How does a small protein grip a surface that mixes greasy side chains, scattered charges and exposed backbone? Nonpolar groups favour burial, while polar groups give up water cheaply only if they find a partner. That is the problem posed by this site on an RNase H type-1 domain-containing protein from Planctomycetota.

Target sequence: MSDKAGKDVSTINKRFDFLIVNVDGASKGNPGEAGIGVAVFDKDLNVLQESCEYIGVATNNIAEYKALILGVKLAIKFNAKNTLFKSDSELLVKQVMGEYRVKNPQLMCLFTEAQSLLGKLPEWVIKHVPREENREADLLANKGVEMSAGNR

Starting minibinder: MSEEREISFEGAVNILENNLRNLVKYGFSVEELVRMLKNFRGNFKYYFSEEELDEIFKEALERALKREGDERKRRILREVRKRIFE

Modelled complex:
Amino acid sequence: MSDKAGKDVSTINKRFDFLIVNVDGASKGNPGEAGIGVAVFDKDLNVLQESCEYIGVATNNIAEYKALILGVKLAIKFNAKNTLFKSDSELLVKQVMGEYRVKNPQLMCLFTEAQSLLGKLPEWVIKHVPREENREADLLANKGVEMSAGNR
Amino acid sequence: MSEEREISFEGAVNILENNLRNLVKYGFSVEELVRMLKNFRGNFKYYFSEEELDEIFKEALERALKREGDERKRRILREVRKRIFE
């Protein structure tokens, strides 16, 4: 994806000193139709990117992990020097930080993928935030649920 | 990709260093940090030998200590190191 004569549309090589990445998963039932949402901000809270995605039938915890994975991939793509991840899932945050064991086999696969991707970032922090402080990601996750083909 | 999840030694050190710094910042006790290290060992036992996990712990603690300027927090990290490797 290198440039040619200094131009490269497919690779915007921005280095951000600080990104804020809010992530959320939603499902209509546990398990149920599920979506993920990610909102990426700079340090001044300007929106840099919003993403939402339908992920099929999943539990809420699986959706939360898939949202984090998408958020980490975006932080890597933005070439972030420092990234603050925010999630309203206490279980996700505590498992990623090592405060809780991961025993569910499906979650272990996603945990491992998330940790592998996080290991590629130079510096990151994850915080548990109240649901009210994660509203944009929540709305995006619910939008992802509604993107299921033919369902509405 | 093959299959084994691609968690490198350096990646694991980065993750653990970051977790140590955050938990110390949040006021976690020596006992809580030791438990976090036990959970880390259990979560990563299929990717690293016990000897590799010991080296990951040593390196992550050393990096966290080098970056921590608060002497009280440094004492917590040194005590964690002592408890793990005494």

All structures and binding outcomes here are computational estimates, and none has been measured. Each mutant is made from, and compared with, the current lead, initially the starting minibinder. Swaps are always in the binder, and residues numbered 96 or higher are the target's.

Q: In the binder's second helix, M36 rests against target G98, while N43 hydrogen-bonds to the V102 backbone and touches F111. Suppose M36T and N43D were introduced. What would happen to binding?

A: It would probably weaken, and the mutant has no reliable modelled placement. Threonine has less reach than methionine and aspartate cannot donate a hydrogen bond, so either swap could be responsible.

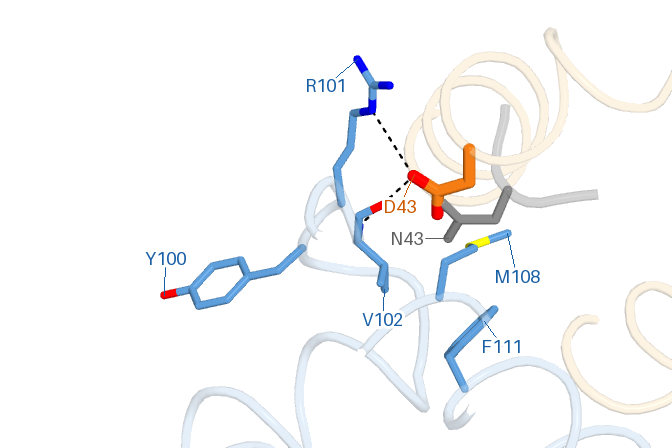
N43D near target V102 and F111, with the old side chain gray, the new one orange and target residues blue. Here and below, any dashes link polar atoms that lie close in one sampled model; only those that persist from model to model count as bonds in the text.

Q: Loop residue I7 touches T112 and S116, and loop residue F28 touches E99. In the first helix, I15 meets Q115, G119 and W124, and N22 meets M97 and V125. Predict the effect of I7M, I15K, N22P and F28Y on complex formation.

A: It is predicted to be disfavoured, with the binder's position uncertain. Burying a lysine and putting proline in a helix are both plausible costs.

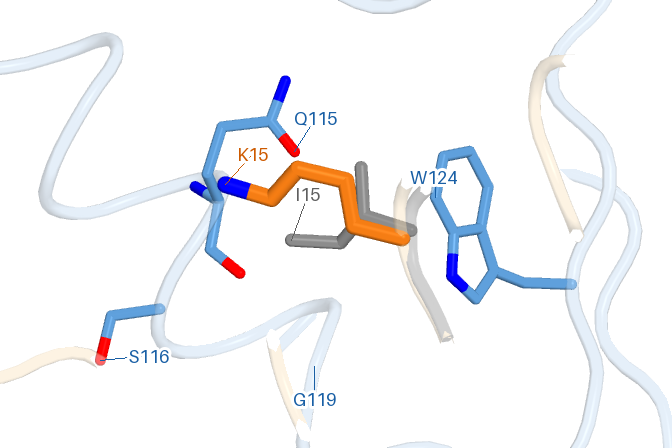
I15K laid onto the earlier pose, near target Q115, G119 and W124.

Q: F44, in the second helix, lies against target F111 and Q115. Is F44D a gain or a loss, in your view?

A: Seemingly a loss, as the model scores it, and no trustworthy complex emerges. A small charged group is probably a poor substitute for a ring beside the greasy F111.

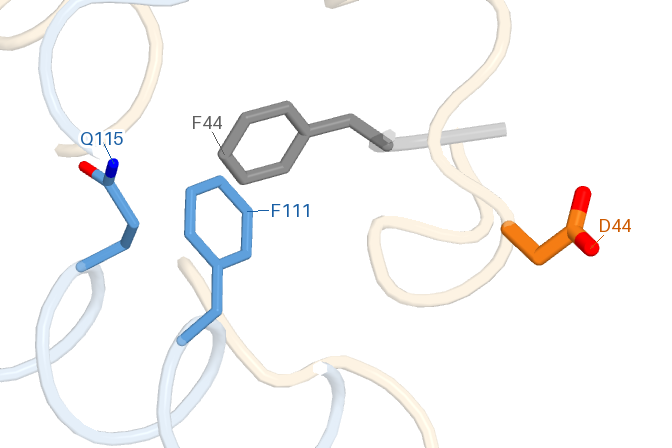
F44D laid onto the earlier pose, near target F111 and Q115.

Q: Loop residue E6 makes a backbone hydrogen bond to S116, and N43 bonds to the V102 backbone. Is E6F with N43Q harmful or helpful?

A: Harmful, by prediction, with no dependable geometry. Glutamine keeps the amide but may overshoot its partner, although E6F could equally be at fault.

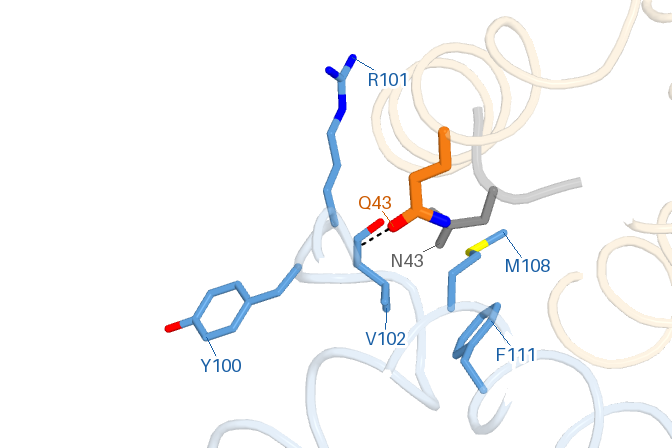
N43Q near target R101, V102 and F111.

Q: First-helix N18 leans on W124 and bonds to its backbone. F28 touches E99, N43 meets V102 and F111, and F44 meets F111 and Q115. What would N18T, F28K, N43P and F44M do together?

A: Probably little at all, and the current lead stays. The model cannot place this mutant with confidence, so contacts do not explain the tie, which is weak evidence that these swaps are harmless.

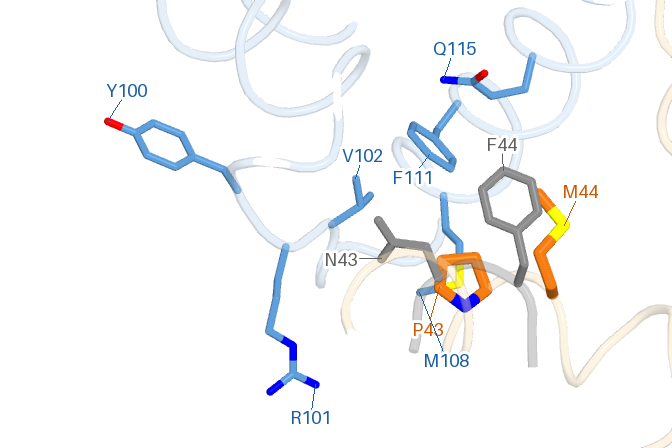
N43P and F44M near target V102, F111 and Q115.

Q: In the first helix, G11 grazes G119 and R21 forms a salt bridge with E123. Predict the outcome of G11I with R21E.

A: Complex formation is predicted to suffer, and the arrangement is unresolved. Glutamate may repel target E123, while isoleucine may crowd the space that glycine leaves open.

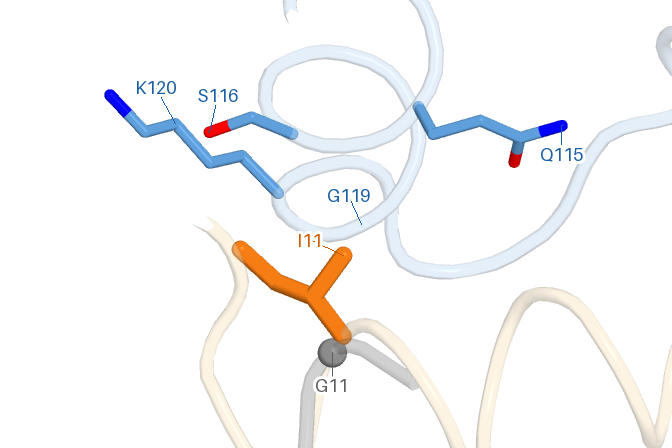
G11I laid onto the earlier pose, near target S116, G119 and K120.

Q: I15 contacts Q115, G119 and W124, and N18 bonds to the W124 backbone. Would you call I15S with N18W a gain or a loss?

A: A predicted loss, without a credible docked structure. Serine gives up nonpolar surface, and tryptophan may be too bulky to replace the amide.

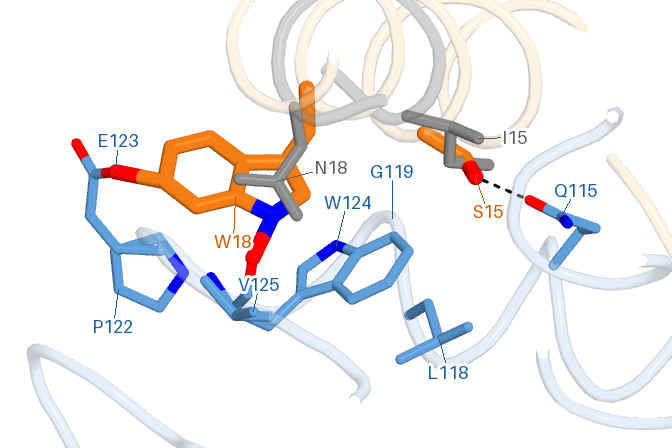
I15S and N18W near target Q115, G119 and W124.

Q: N18 sits against W124 and its backbone, and F28 against E99. Do N18E and F28N harm or help the complex?

A: They are expected to harm it, and where the binder would sit is unclear. The new glutamate could clash in charge with target E123, and asparagine lacks the ring's broad contact surface.

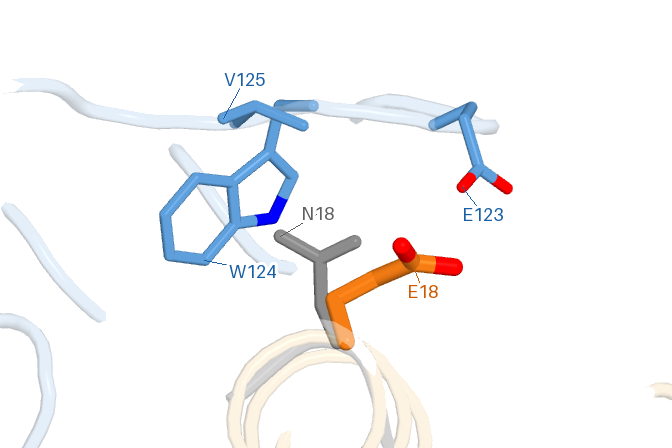
N18E laid onto the earlier pose, near target E123, W124 and V125.

Q: First-helix N19 touches M97 and hydrogen-bonds to the backbone of V96 and M97. Suppose it became leucine, N19L. How would binding respond?

A: Little change is predicted, so the swap is not kept. L19 only skims V96 and M97, and the binder shifts. N22 gains W124, Y26 gains M97 and K25 pairs with E123, while R5 leaves T112 and both E6 and I7 leave S116. These gains and losses appear to cancel.

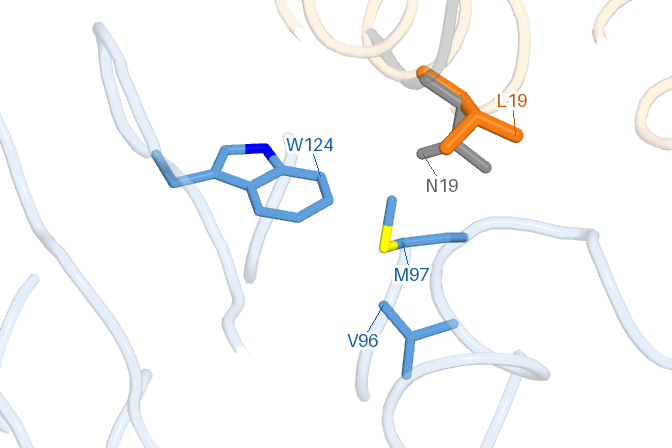
N19L near target V96, M97 and W124, with the old binder laid onto the new pose.

Q: I15 nestles among Q115, G119 and W124, while second-helix G42 just brushes R101. Predict how I15Q with G42D affects complex formation.

A: It is predicted to be disfavoured, with no convincing placement. Aspartate could in principle suit target R101, so the polar replacement for I15 is the likelier cost, though neither swap is tested alone.

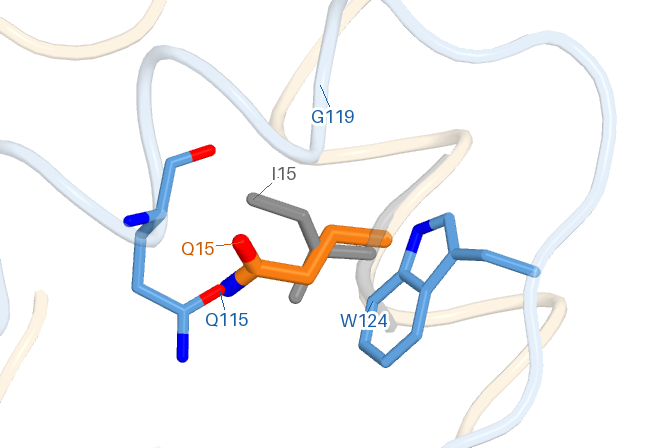
I15Q laid onto the earlier pose, near target Q115, G119 and W124.

Q: N43 bonds to the V102 backbone and touches F111. Is N43V, by itself, a gain or a loss?

A: Seemingly a loss in predicted binding, with the geometry in doubt. Valine cannot make that side-chain bond and suits helices poorly. The earlier tie containing N43P, however, cautions against calling the bond indispensable.

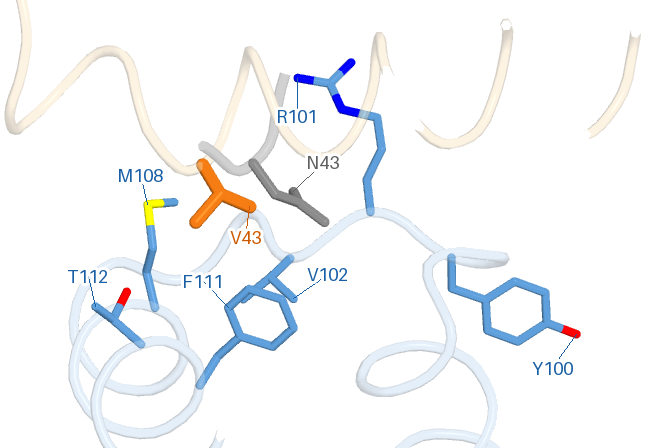
N43V near target V102, M108 and F111.

Q: I15 covers part of Q115, G119 and W124, and N22 touches M97 and V125. Is I15A with N22P harmful or helpful?

A: Harmful, according to the model, which finds no firm way to seat the binder. Alanine may leave a gap, and proline may distort the first helix.

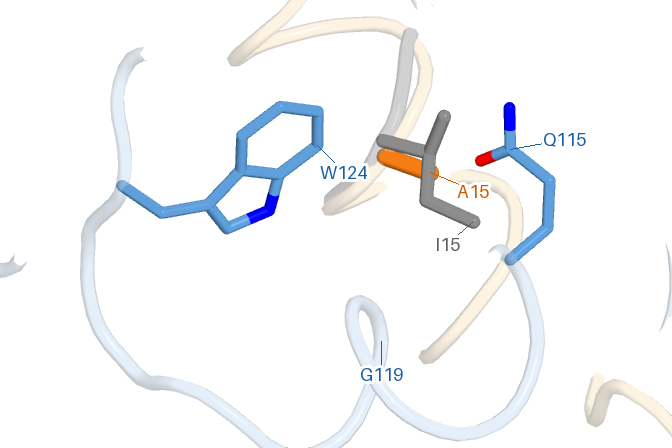
I15A laid onto the earlier pose, near target Q115, G119 and W124.

Q: M36 touches G98. One turn along, N39 bonds to the backbone of G98 and E99 and leans on R101. What would happen with M36F and N39D?

A: Binding would probably weaken, and the modelled complex is unreliable. Aspartate loses the amide's donor group and brings negative charge toward target E99, while a rigid ring may fit this loop badly.

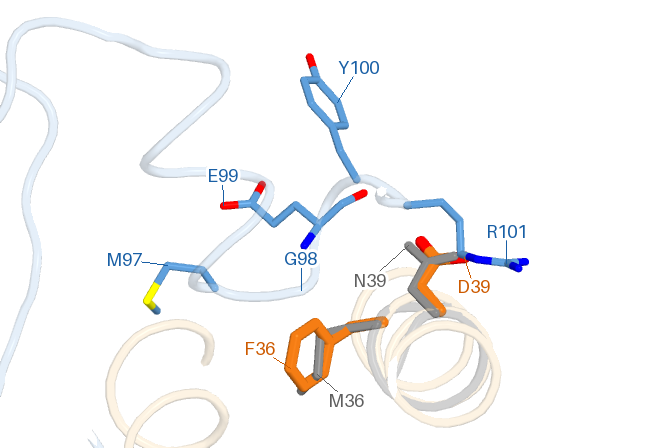
N39D and M36F laid onto the earlier pose, near target G98, E99 and R101.

Q: N19 bonds to the backbone at V96 and M97, N39 at G98 and E99, and N43 at V102. Second-helix Y47 touches and bonds to T112. Predict the outcome of N19L, N39D, N43Y and Y47S.

A: Complex formation is predicted to be less favourable, with no well-defined fit. N19L alone was roughly neutral, which points toward the other swaps or the cumulative loss of hydrogen bonds.

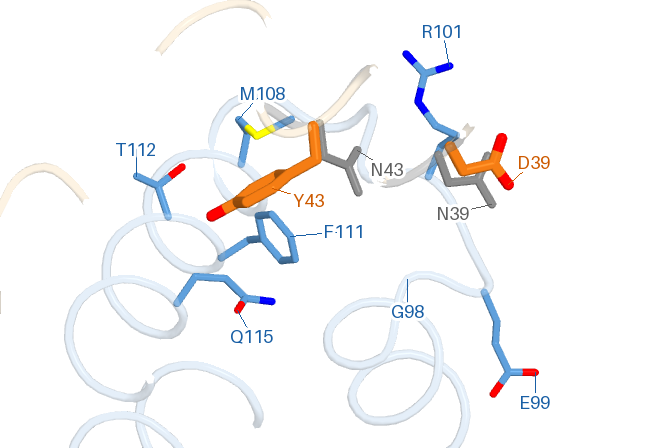
N43Y and N39D laid onto the earlier pose, near target E99, R101 and F111.

Q: M36 lies against G98 in the target's loop. Would you judge M36R a gain or a loss?

A: A large predicted gain, and this mutant becomes the current lead. R36 keeps the G98 contact, bonds to the M97 backbone and lies along E99, forming a salt bridge with it. Arginine probably succeeds by combining a long stem with a positive, hydrogen-donating tip, which threonine and phenylalanine lack.

The binder also shifts: N18 reaches G119, N19 bonds to Q115 and N22 meets W124. R5 leaves T112, and E6 and I7 leave S116, so those contacts seem dispensable.

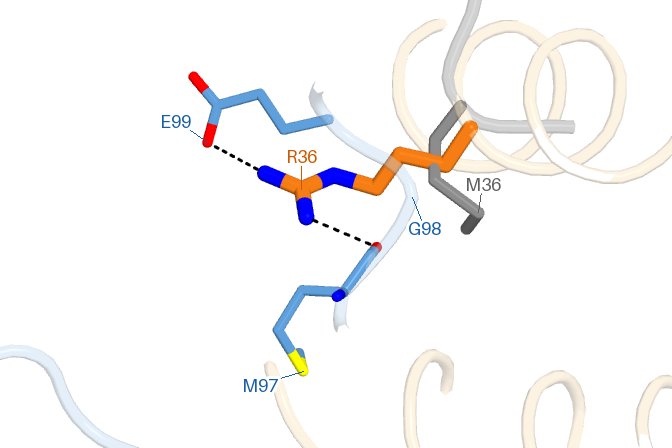
M36R near target M97, G98 and E99.

Q: In the current lead, N19 bonds to Q115 and G42 makes a backbone hydrogen bond to R101. Is N19F with G42D harmful or helpful?

A: Helpful, by prediction, and both swaps join R36 in the current lead. F19 settles against M97, and D42 forms a salt bridge with R101. Binder F40 moves from M97 and G98 to Q115, and N43 loses a bond to R101. Nonpolar burial and charge pairing could both contribute. G42D fared worse alongside I15Q in the starting design, so its context may matter.

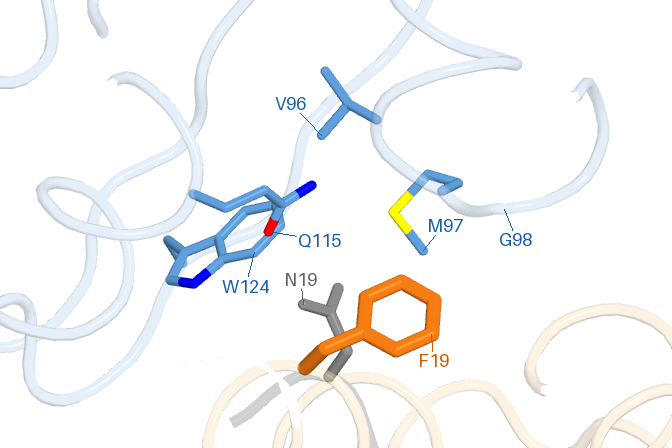
N19F near target M97, G98 and Q115.

Q: In the first helix, K25 now pairs with E123, while Y26 touches M97 and V125 and bonds to the I126 backbone. In the second, F40 meets F111 and Q115, and F44 grazes M108. Suppose K25R, Y26Q, F40L and F44Y were introduced. What would happen?

A: Binding would likely improve, and the current lead takes all four. R25 bonds to the P122 backbone and touches E123 without the salt bridge. Q26 bonds to the W124 backbone and touches V125. L40 retains F111, while Y44 contacts M108 and F111 and bonds to T112. Elsewhere, F28 gains M97, N43 leaves F111 and R36 stops lying along E99. Pairing with the target's strand backbone and fitting its helix more closely may both help, but no swap can be singled out.

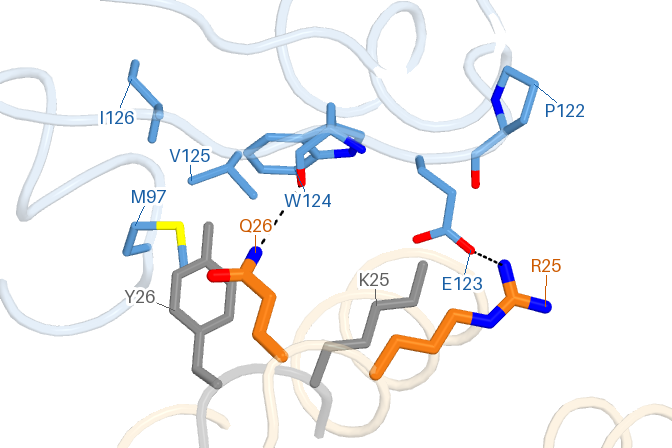
Y26Q and K25R near target P122, E123, W124 and V125.

This last mutant is the best design overall, carrying N19F, K25R, Y26Q, M36R, F40L, G42D and F44Y. Its modelled interface is confident, and its predicted binding is far better than the starting design's.

Final sequence: MSEEREISFEGAVNILENFLRNLVRQGFSVEELVRRLKNLRDNYKYYFSEEELDEIFKEALERALKREGDERKRRILREVRKRIFE

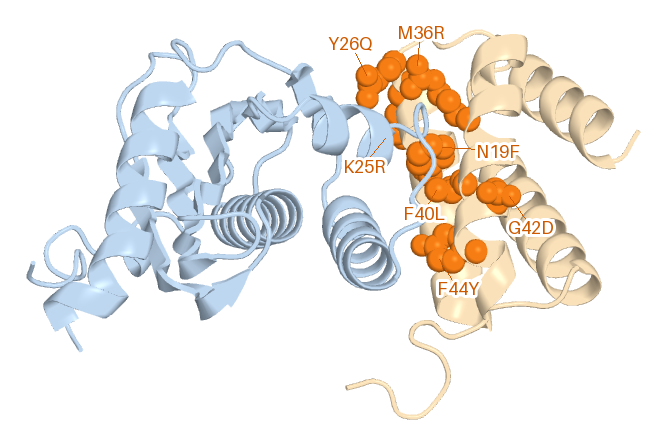
The whole final complex, target pale blue and binder pale orange, with side chains that differ from the start as orange spheres.

For this target, the predictions most clearly favour arginine at binder position 36, where it reaches both the M97 backbone and the charge of E99. They also favour side chains that bond to exposed backbone: N39 and N43 along the target's loop, and R25 and Q26 at P122 and W124. Nonpolar surface suits the rest, with I15 against the target's helix, F19 and F28 on M97, and L40 and Y44 on F111, the tyrosine adding a bond to T112. An acid at 42 fits beside R101, though the final model shows contact there without a clear salt bridge.

The predictions disfavour aspartate at 44 and valine at 43. On weaker evidence from combined swaps, they also discourage small or polar residues at 15, proline at 22, and acids at 18, 21 or 39 near the target's own glutamates.